# Nanobody variants against the flagellar protein FliL

A tyrosine on a strand of FliL, a flagellar protein from Desulfovibrionaceae, lay at the centre of the site studied here, with arginines and a lysine around it. Every structure was computed, and every binding outcome was judged from those models rather than measured.

Target sequence: MRHATLPRLLAALLVCLLWPQAGHTQADAVVRGGTAVYPGLDVNIADGGRLARLHIAFEAQCVDAPSAQMAASPQTREAILLFLRDKTATELATVPGKRQFKQDLMAVMNKAMGGPRVVRLYFLQLVVL

Starting nanobody: QVQLQESGGGLVQAGGSLRLSCAASGRTFSRFTMGWYRQAPGKEREFVATISSSGNTNYADSVKGRFTISRDNAKNTVYLQMNSLKPEDTAVYYCAALRVRDDDTLSSDDDDYDYWGQGTQVTVSS

Backbone model:
Amino acid sequence: MRHATLPRLLAALLVCLLWPQAGHTQADAVVRGGTAVYPGLDVNIADGGRLARLHIAFEAQCVDAPSAQMAASPQTREAILLFLRDKTATELATVPGKRQFKQDLMAVMNKAMGGPRVVRLYFLQLVVL
Amino acid sequence: QVQLQESGGGLVQAGGSLRLSCAASGRTFSRFTMGWYRQAPGKEREFVATISSSGNTNYADSVKGRFTISRDNAKNTVYLQMNSLKPEDTAVYYCAALRVRDDDTLSSDDDDYDYWGQGTQVTVSS
């Protein structure tokens, strides 16, 4: 009786410790050969005292497969997310602003990776909602 | 280098259908992601559809379900089947090509496309 209660308590604690971490997940980057694929990142950004949502989907063509792994790494992903959160809806509202954003994103990734390992970005979506 | 030539444009009544073709000349069509864009007078060029070398596709929301992009690598040709046409589909339609290293790469961003055709006019009357 008393020994059975202790295993049940430990099992309940283990289940609680394995509880999913909701609300912290963005879509994971996927590696495809020498390409890192970001199928969807969403961040809140400033819009003159309000929040807007920035949604991007893009692929990073890298120099090789190890660089694509690094481009998809949690470290690089965090650098991307910090960069995105620093944007404003105003600067993304114009064609020149979007073009500068694309250039700056590639530079942020390469800085996080310690060198020019990303050679080109391809965008599927770049939307401020 | 690649050169692109659109054809199949014309005048059609609303609800009708057209099929655009884009013939590519030059090397290695199979290594290109292909796209269709359109531009009405006084408006910015807008994305319509894209197809990867491997056959993956993406569409603008305004045409999804009505338009189908396809490719024939043996004929170096990409197609846009346009069904249930509306007057707001009236535009010059452009074929575009992007050389890729990865056969699955897609792009919906016209800045990514390196080669462009001259365009073909599509006019949809009420």

Residues are numbered sequentially along each chain, without an antibody numbering scheme. The starting nanobody, which served as the first baseline, engaged FliL through CDR3. Its Leu98, Thr105 and Asp112 rested against the target's central tyrosine, Tyr122, while the loop's aspartates formed salt bridges with target Arg32, Arg99, Lys102 and Arg120.

## 1. S108Y

The CDR3 mutation S108Y was predicted to be strongly deleterious. Binder Ser108 had made a backbone-to-backbone hydrogen bond with target Phe123 and lain against target Leu124. With tyrosine there, the nanobody could not be placed reliably, perhaps because a large ring was hard to accommodate where the two backbones met.

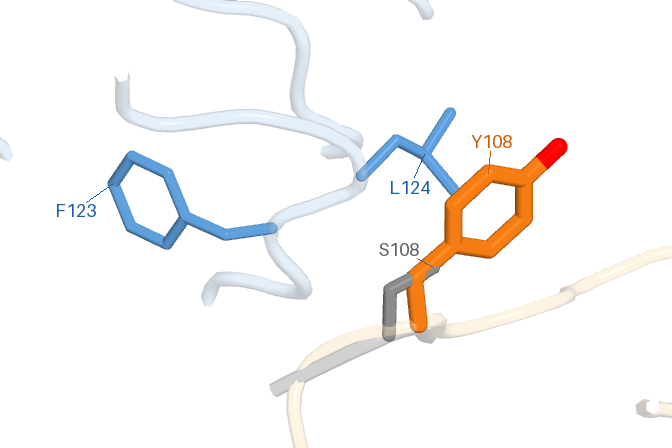
S108Y is shown with the old side chain in gray, the new one in orange, and target Phe123 and Leu124 in blue. Here and below, any dashes link polar atoms that lie close in one sampled model; only those that persist from model to model count as bonds in the text.

## 2. S108F+D114K

Predicted binding was greatly reduced by S108F+D114K. Besides putting a ring at binder position 108, this candidate reversed the charge of Asp114, which had paired with target Arg120. No dependable model of the complex emerged. Crowding and charge repulsion were both plausible, and the pair did not separate them.

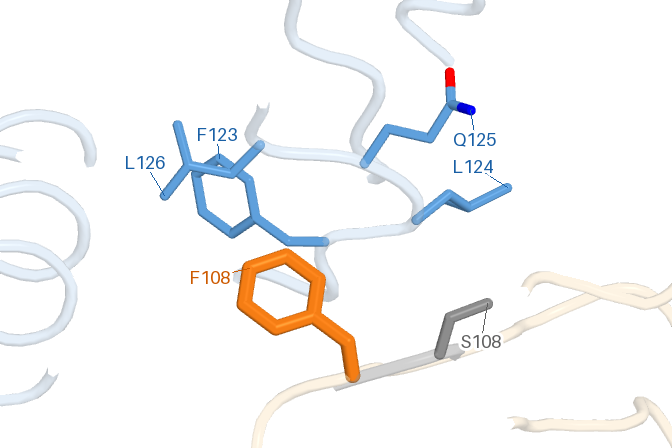
S108F is shown with target Phe123, Leu124, Gln125 and Leu126.

## 3. S53R

S53R came out ahead in the prediction and became the baseline. Neither serine nor arginine at this CDR2 position kept a consistent contact with FliL, so direct interactions did not explain the gain. Elsewhere, binder Val100 now settled against target Tyr122, which may reflect an indirect effect on CDR3.

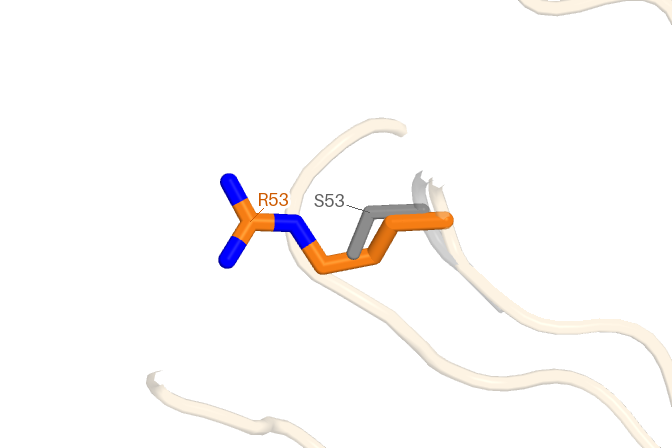
S53R is shown, with no target residue near enough to be drawn.

## 4. V100A

V100A was expected to hurt binding badly and was not kept. Binder Val100 had leaned on target Tyr122, whereas alanine made no lasting contact with FliL. The branched hydrocarbon of valine probably covered a part of the aromatic ring that a lone methyl group could not reach.

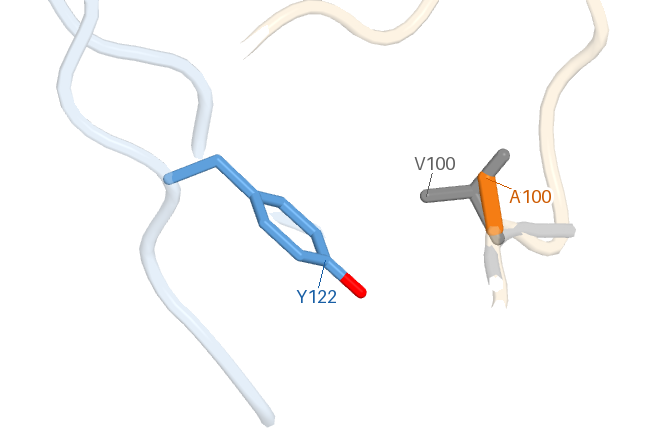
V100A is shown beside target Tyr122.

## 5. R101P+T105F

R101P+T105F fell far behind the baseline in the prediction. Binder Arg101 had lain along target Gln61 and hydrogen-bonded to the backbone of Cys62. Binder Thr105 had hydrogen-bonded to target Arg32 and Glu59 while touching Tyr122. Neither new side chain could supply those hydrogen bonds, which may be why the candidate had no well-defined position on FliL.

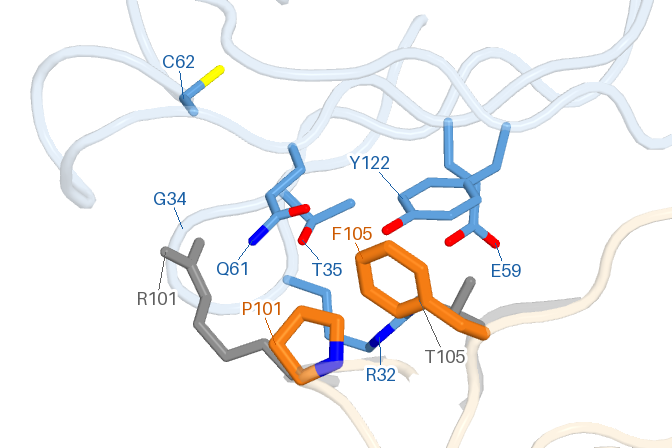
R101P+T105F is shown with target residues including Arg32, Glu59, Gln61, Cys62 and Tyr122.

## 6. R101P+S108I

R101P+S108I was predicted to diminish binding. Binder Pro101 still touched target Gln61 but lacked the bond to Cys62. Binder Ile108 kept the backbone pairing with target Phe123 and the packing against Leu124, but lost a hydrogen bond to the Leu124 backbone.

Nearby, binder Ser107 and Asp109 lost their hydrogen bonds to target Phe123, and binder Asp111 its salt bridge with target Lys102. The loop seemed to have loosened, though neither mutation could be blamed alone.

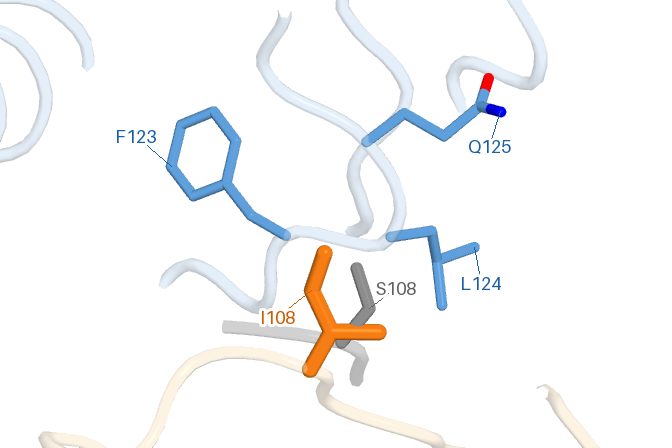
S108I is shown with target Phe123, Leu124 and Gln125.

## 7. T105K+L106K

The prediction for T105K+L106K was strongly deleterious. Binder Thr105 had bonded to target Arg32 and Glu59, while binder Leu106 had only grazed target Glu59, Tyr122 and Leu124. The double lysine candidate could not be positioned with any certainty. Added positive charge may have suited this arginine-rich site poorly, or the loop may have needed its leucine.

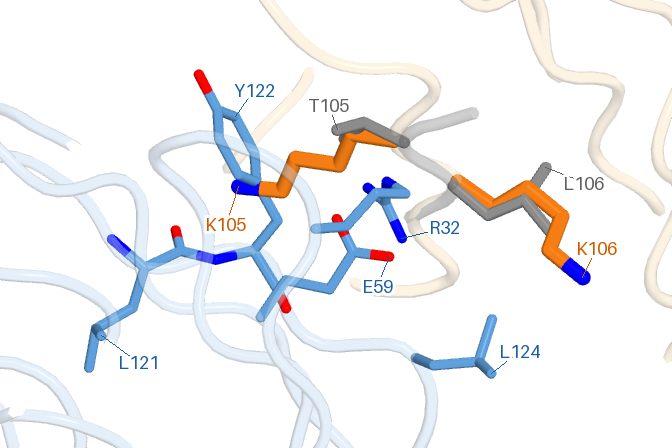
T105K+L106K is laid onto the baseline's pose, with target Arg32, Glu59, Leu121, Tyr122 and Leu124.

## 8. T105V

T105V sharply reduced predicted binding. Valine has nearly the shape of threonine but carries a methyl in place of the hydroxyl, so its side chain could not hydrogen-bond to target Arg32 or Glu59. So small a change left the binding mode unresolved, suggesting that polarity mattered at binder position 105.

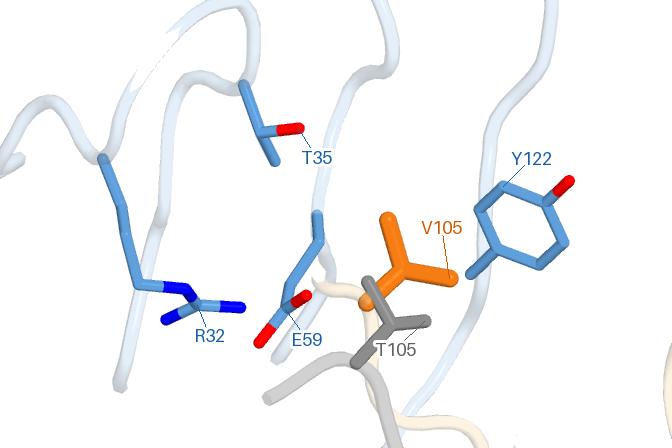
T105V is shown with target Arg32, Thr35, Glu59 and Tyr122.

## 9. D103P

D103P was predicted to be beneficial and joined S53R in the baseline. Binder position 103 had no persistent contact with FliL before or after, so contacts offered no explanation. Proline restricts the backbone and may have steadied CDR3 between Asp102 and Asp104, both partners of target Arg32.

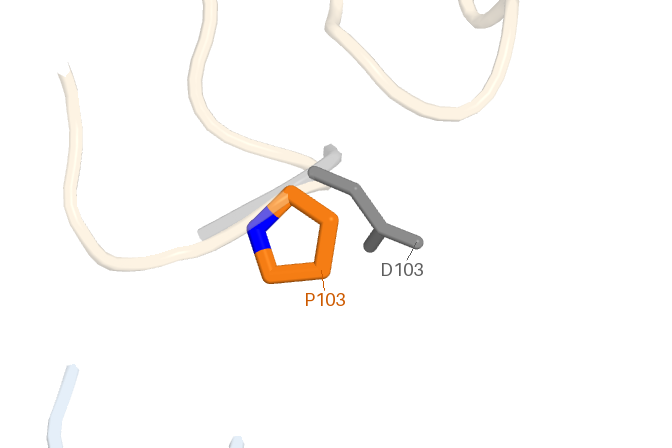
D103P is shown, with no target residue close enough to appear.

## 10. T105Y

T105Y came out far behind the new baseline in the prediction. Binder Thr105 had linked target Arg32, Glu59 and Tyr122, and its replacement yielded no trustworthy arrangement of the complex. Tyrosine retains a hydroxyl, but at the end of a rigid ring it was probably too far out to serve the same partners.

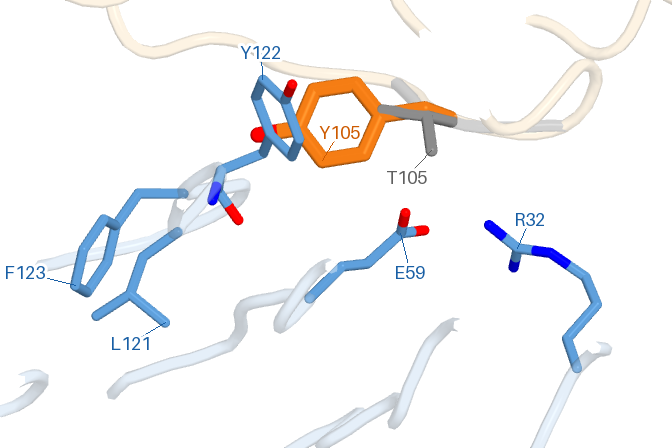
T105Y is laid onto the baseline's pose, with target Arg32, Glu59, Leu121, Tyr122 and Phe123.

## 11. R101G

R101G was expected to hurt binding. Binder Arg101 had rested against target Gln61, and glycine, with no side chain, made no sustained contact in its place. The lost packing was a likely cause, and a more flexible loop may have added to the cost.

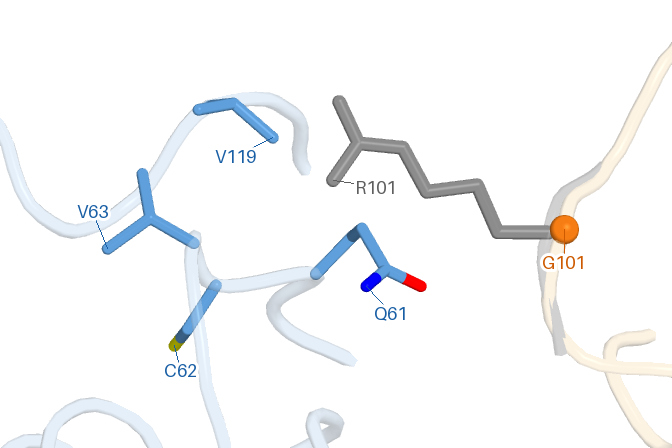
R101G is shown with target Gln61, Cys62, Val63 and Val119.

## 12. S108M

Predicted binding was essentially unchanged by S108M, so the baseline kept its serine. Binder Met108 preserved the backbone pairing with target Phe123 and the packing against Leu124, although the hydrogen bond to the Leu124 backbone disappeared. The position apparently accepted a longer side chain if it was flexible and unbranched.

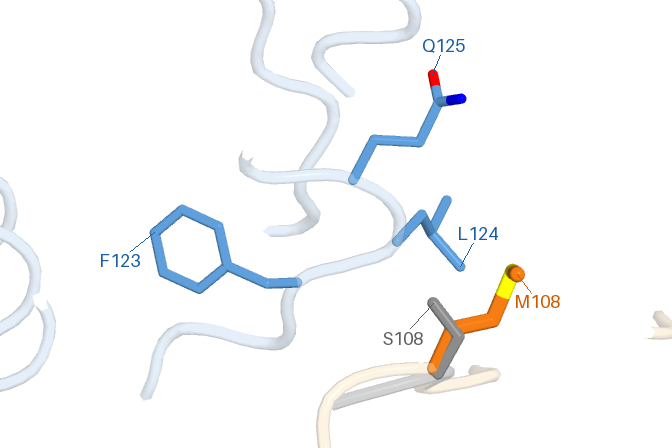
S108M is shown with target Phe123, Leu124 and Gln125.

## 13. T105R

T105R was predicted to be neutral and was not carried forward. Binder Arg105 stayed against target Tyr122 and exchanged threonine's hydrogen bonds for a salt bridge with target Glu59 and a hydrogen bond to Thr35. Binder Asp112 also gained a salt bridge with target Arg120.

However, the new positive charge sat close to target Arg32. Binder Val100 and Arg101 came away from target Tyr122 and Gln61, respectively, and binder Ser107 lost its bond to target Phe123. Gains and losses appeared to cancel.

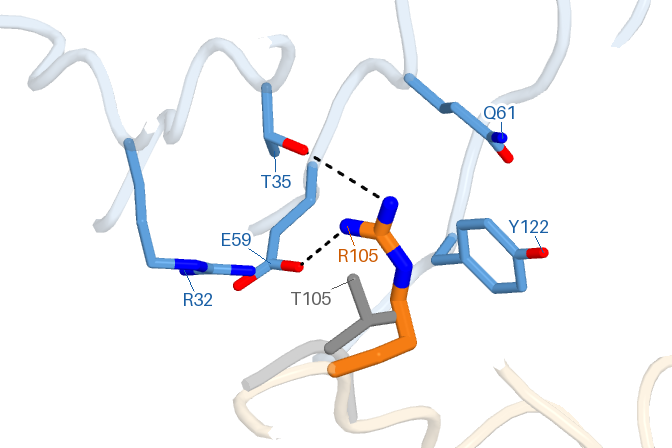
T105R is shown with target Arg32, Thr35, Glu59, Gln61 and Tyr122.

## 14. R101L+T105I

R101L+T105I was predicted to diminish binding greatly. Binder Leu101 still met target Gln61 and binder Ile105 still met target Tyr122, but threonine's hydrogen bonds to target Arg32 and Glu59 were gone. The resemblance to T105V pointed toward the missing hydroxyl, though a contribution from R101L could not be excluded.

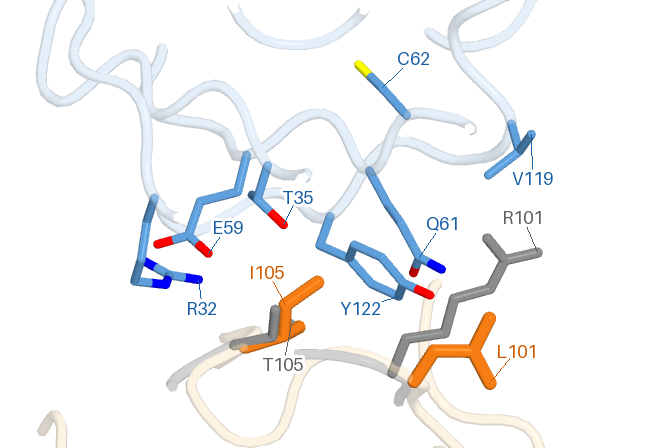
R101L+T105I is shown with target residues including Arg32, Glu59, Gln61 and Tyr122.

## 15. S108F

On its own, S108F was strongly deleterious in the prediction. Binder Phe108 kept the backbone pairing with target Phe123 and spread over target Phe123, Leu124 and Gln125, while binder Arg101 gained hydrogen bonds to the target backbone at Gly34 and Cys62.

Serine's bond to the target Leu124 backbone was lost, as was the backbone pairing of binder Asp109 with target Phe123. Methionine had given up the former without penalty, so the likelier problem was that the ring disturbed the loop's fit along the strand.

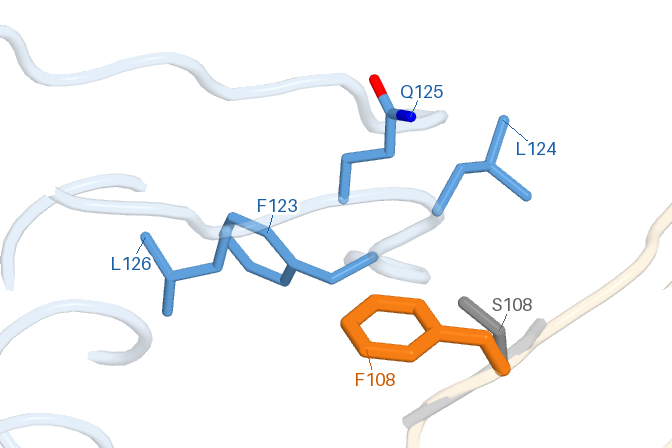
S108F is shown beside target Phe123, Leu124, Gln125 and Leu126.

## 16. D112K

D112K was expected to hurt binding severely. Binder Asp112 had hydrogen-bonded through its backbone to target Arg120 and had also bonded to the backbone of target Phe123. With lysine, no convincing complex formed in the model. A positive charge near target Arg120 and Lys102 was probably repelled.

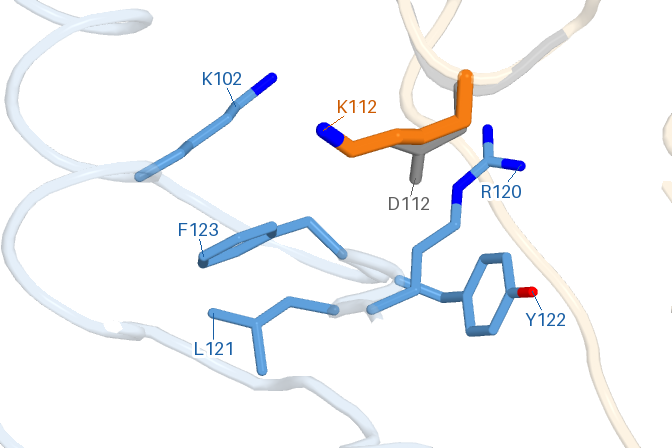
D112K is laid onto the baseline's pose, with target Lys102, Arg120, Leu121, Tyr122 and Phe123.

## 17. N58Y+D111E

N58Y+D111E was predicted to boost binding, and both mutations entered the baseline. In CDR2, Asn58 had only brushed target Leu124, whereas Tyr58 lay against target Leu124 and Gln125 and hydrogen-bonded to the latter. Binder Glu111 kept aspartate's salt bridge with target Arg99, though not its packing there.

CDR3 contacts shifted too. Binder Ser107 met target Tyr122, and binder Ser108 gained a hydrogen bond to the target Phe123 backbone as binder Asp109 and Asp112 lost theirs. The salt bridge with target Arg120 passed from binder Asp114 to Asp112. The added reach of tyrosine was a plausible source of the gain, but neither mutation was tested alone.

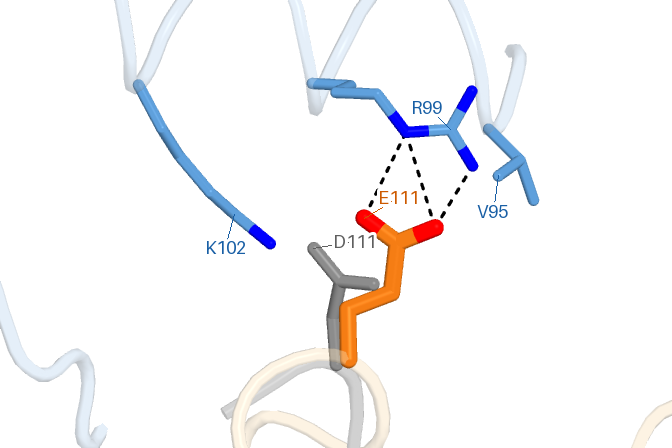
D111E is shown with target Val95, Arg99 and Lys102.

## 18. T105I

Predicted binding dropped steeply with T105I, and the baseline stood. Binder Ile105 touched target Tyr122 as threonine had, but it pressed against target Glu59 where threonine had made a hydrogen bond. Covering a carboxylate with hydrocarbon while removing its polar partner is generally costly, an explanation that also fitted T105V.

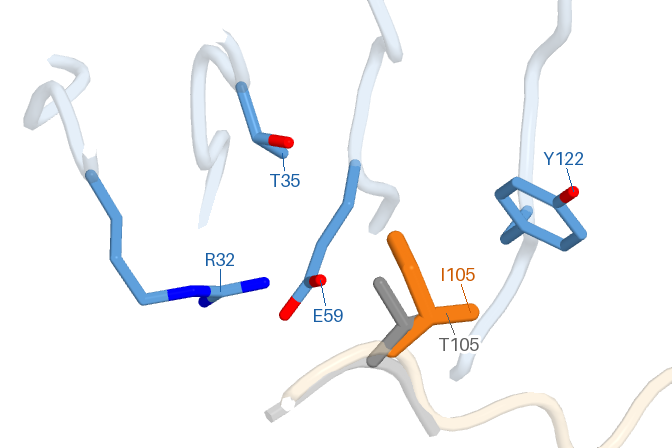
T105I is shown with target Arg32, Thr35, Glu59 and Tyr122.

## The final design

The best design carried S53R+N58Y+D103P+D111E. It came out far ahead of the starting nanobody in the prediction, and its interface was modelled with confidence.

Final sequence: QVQLQESGGGLVQAGGSLRLSCAASGRTFSRFTMGWYRQAPGKEREFVATISRSGNTYYADSVKGRFTISRDNAKNTVYLQMNSLKPEDTAVYYCAALRVRDPDTLSSDDEDYDYWGQGTQVTVSS

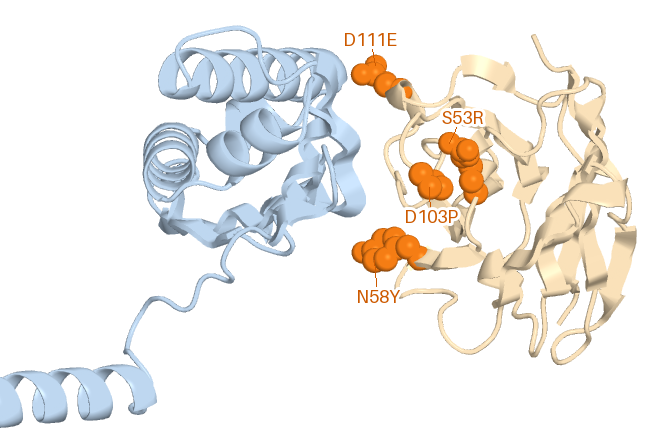
The whole final complex is shown with FliL in pale blue, the nanobody in pale orange, and side chains that differ from the start as orange spheres.

## What FliL wants from a binder

The predictions favored a CDR3 that ran along the target strand from Arg120 to Gln125 and surrounded Tyr122 with binder Leu98, Val100, Thr105 and Ser107. Binder position 100 needed more bulk than alanine. Position 105 fared best with a side chain that both touched target Tyr122 and gave Glu59 a polar partner, as threonine and arginine did. At binder position 108, serine or flexible methionine suited the backbone pairing with target Phe123, and at 101, arginine supplied packing against target Gln61.

Around this core, the models favored acidic binder residues facing basic target ones: Asp102 and Asp104 toward Arg32, Asp109 toward Lys102, Glu111 toward Arg99, and Asp112 toward Arg120. Binder Tyr58, favored together with Glu111, extended the interface to target Gln125. Binder Arg53 and Pro103 were predicted to help without making stable contacts of their own.

The binder changes to avoid, according to the predictions, were nonpolar or aromatic side chains at 105, aromatic rings at 108, truncation at 100 or 101, and charge reversal at 112. Lysine at 106 or 114, proline or leucine at 101, and isoleucine at 108 appeared only in disfavored pairs, so their individual costs remained uncertain.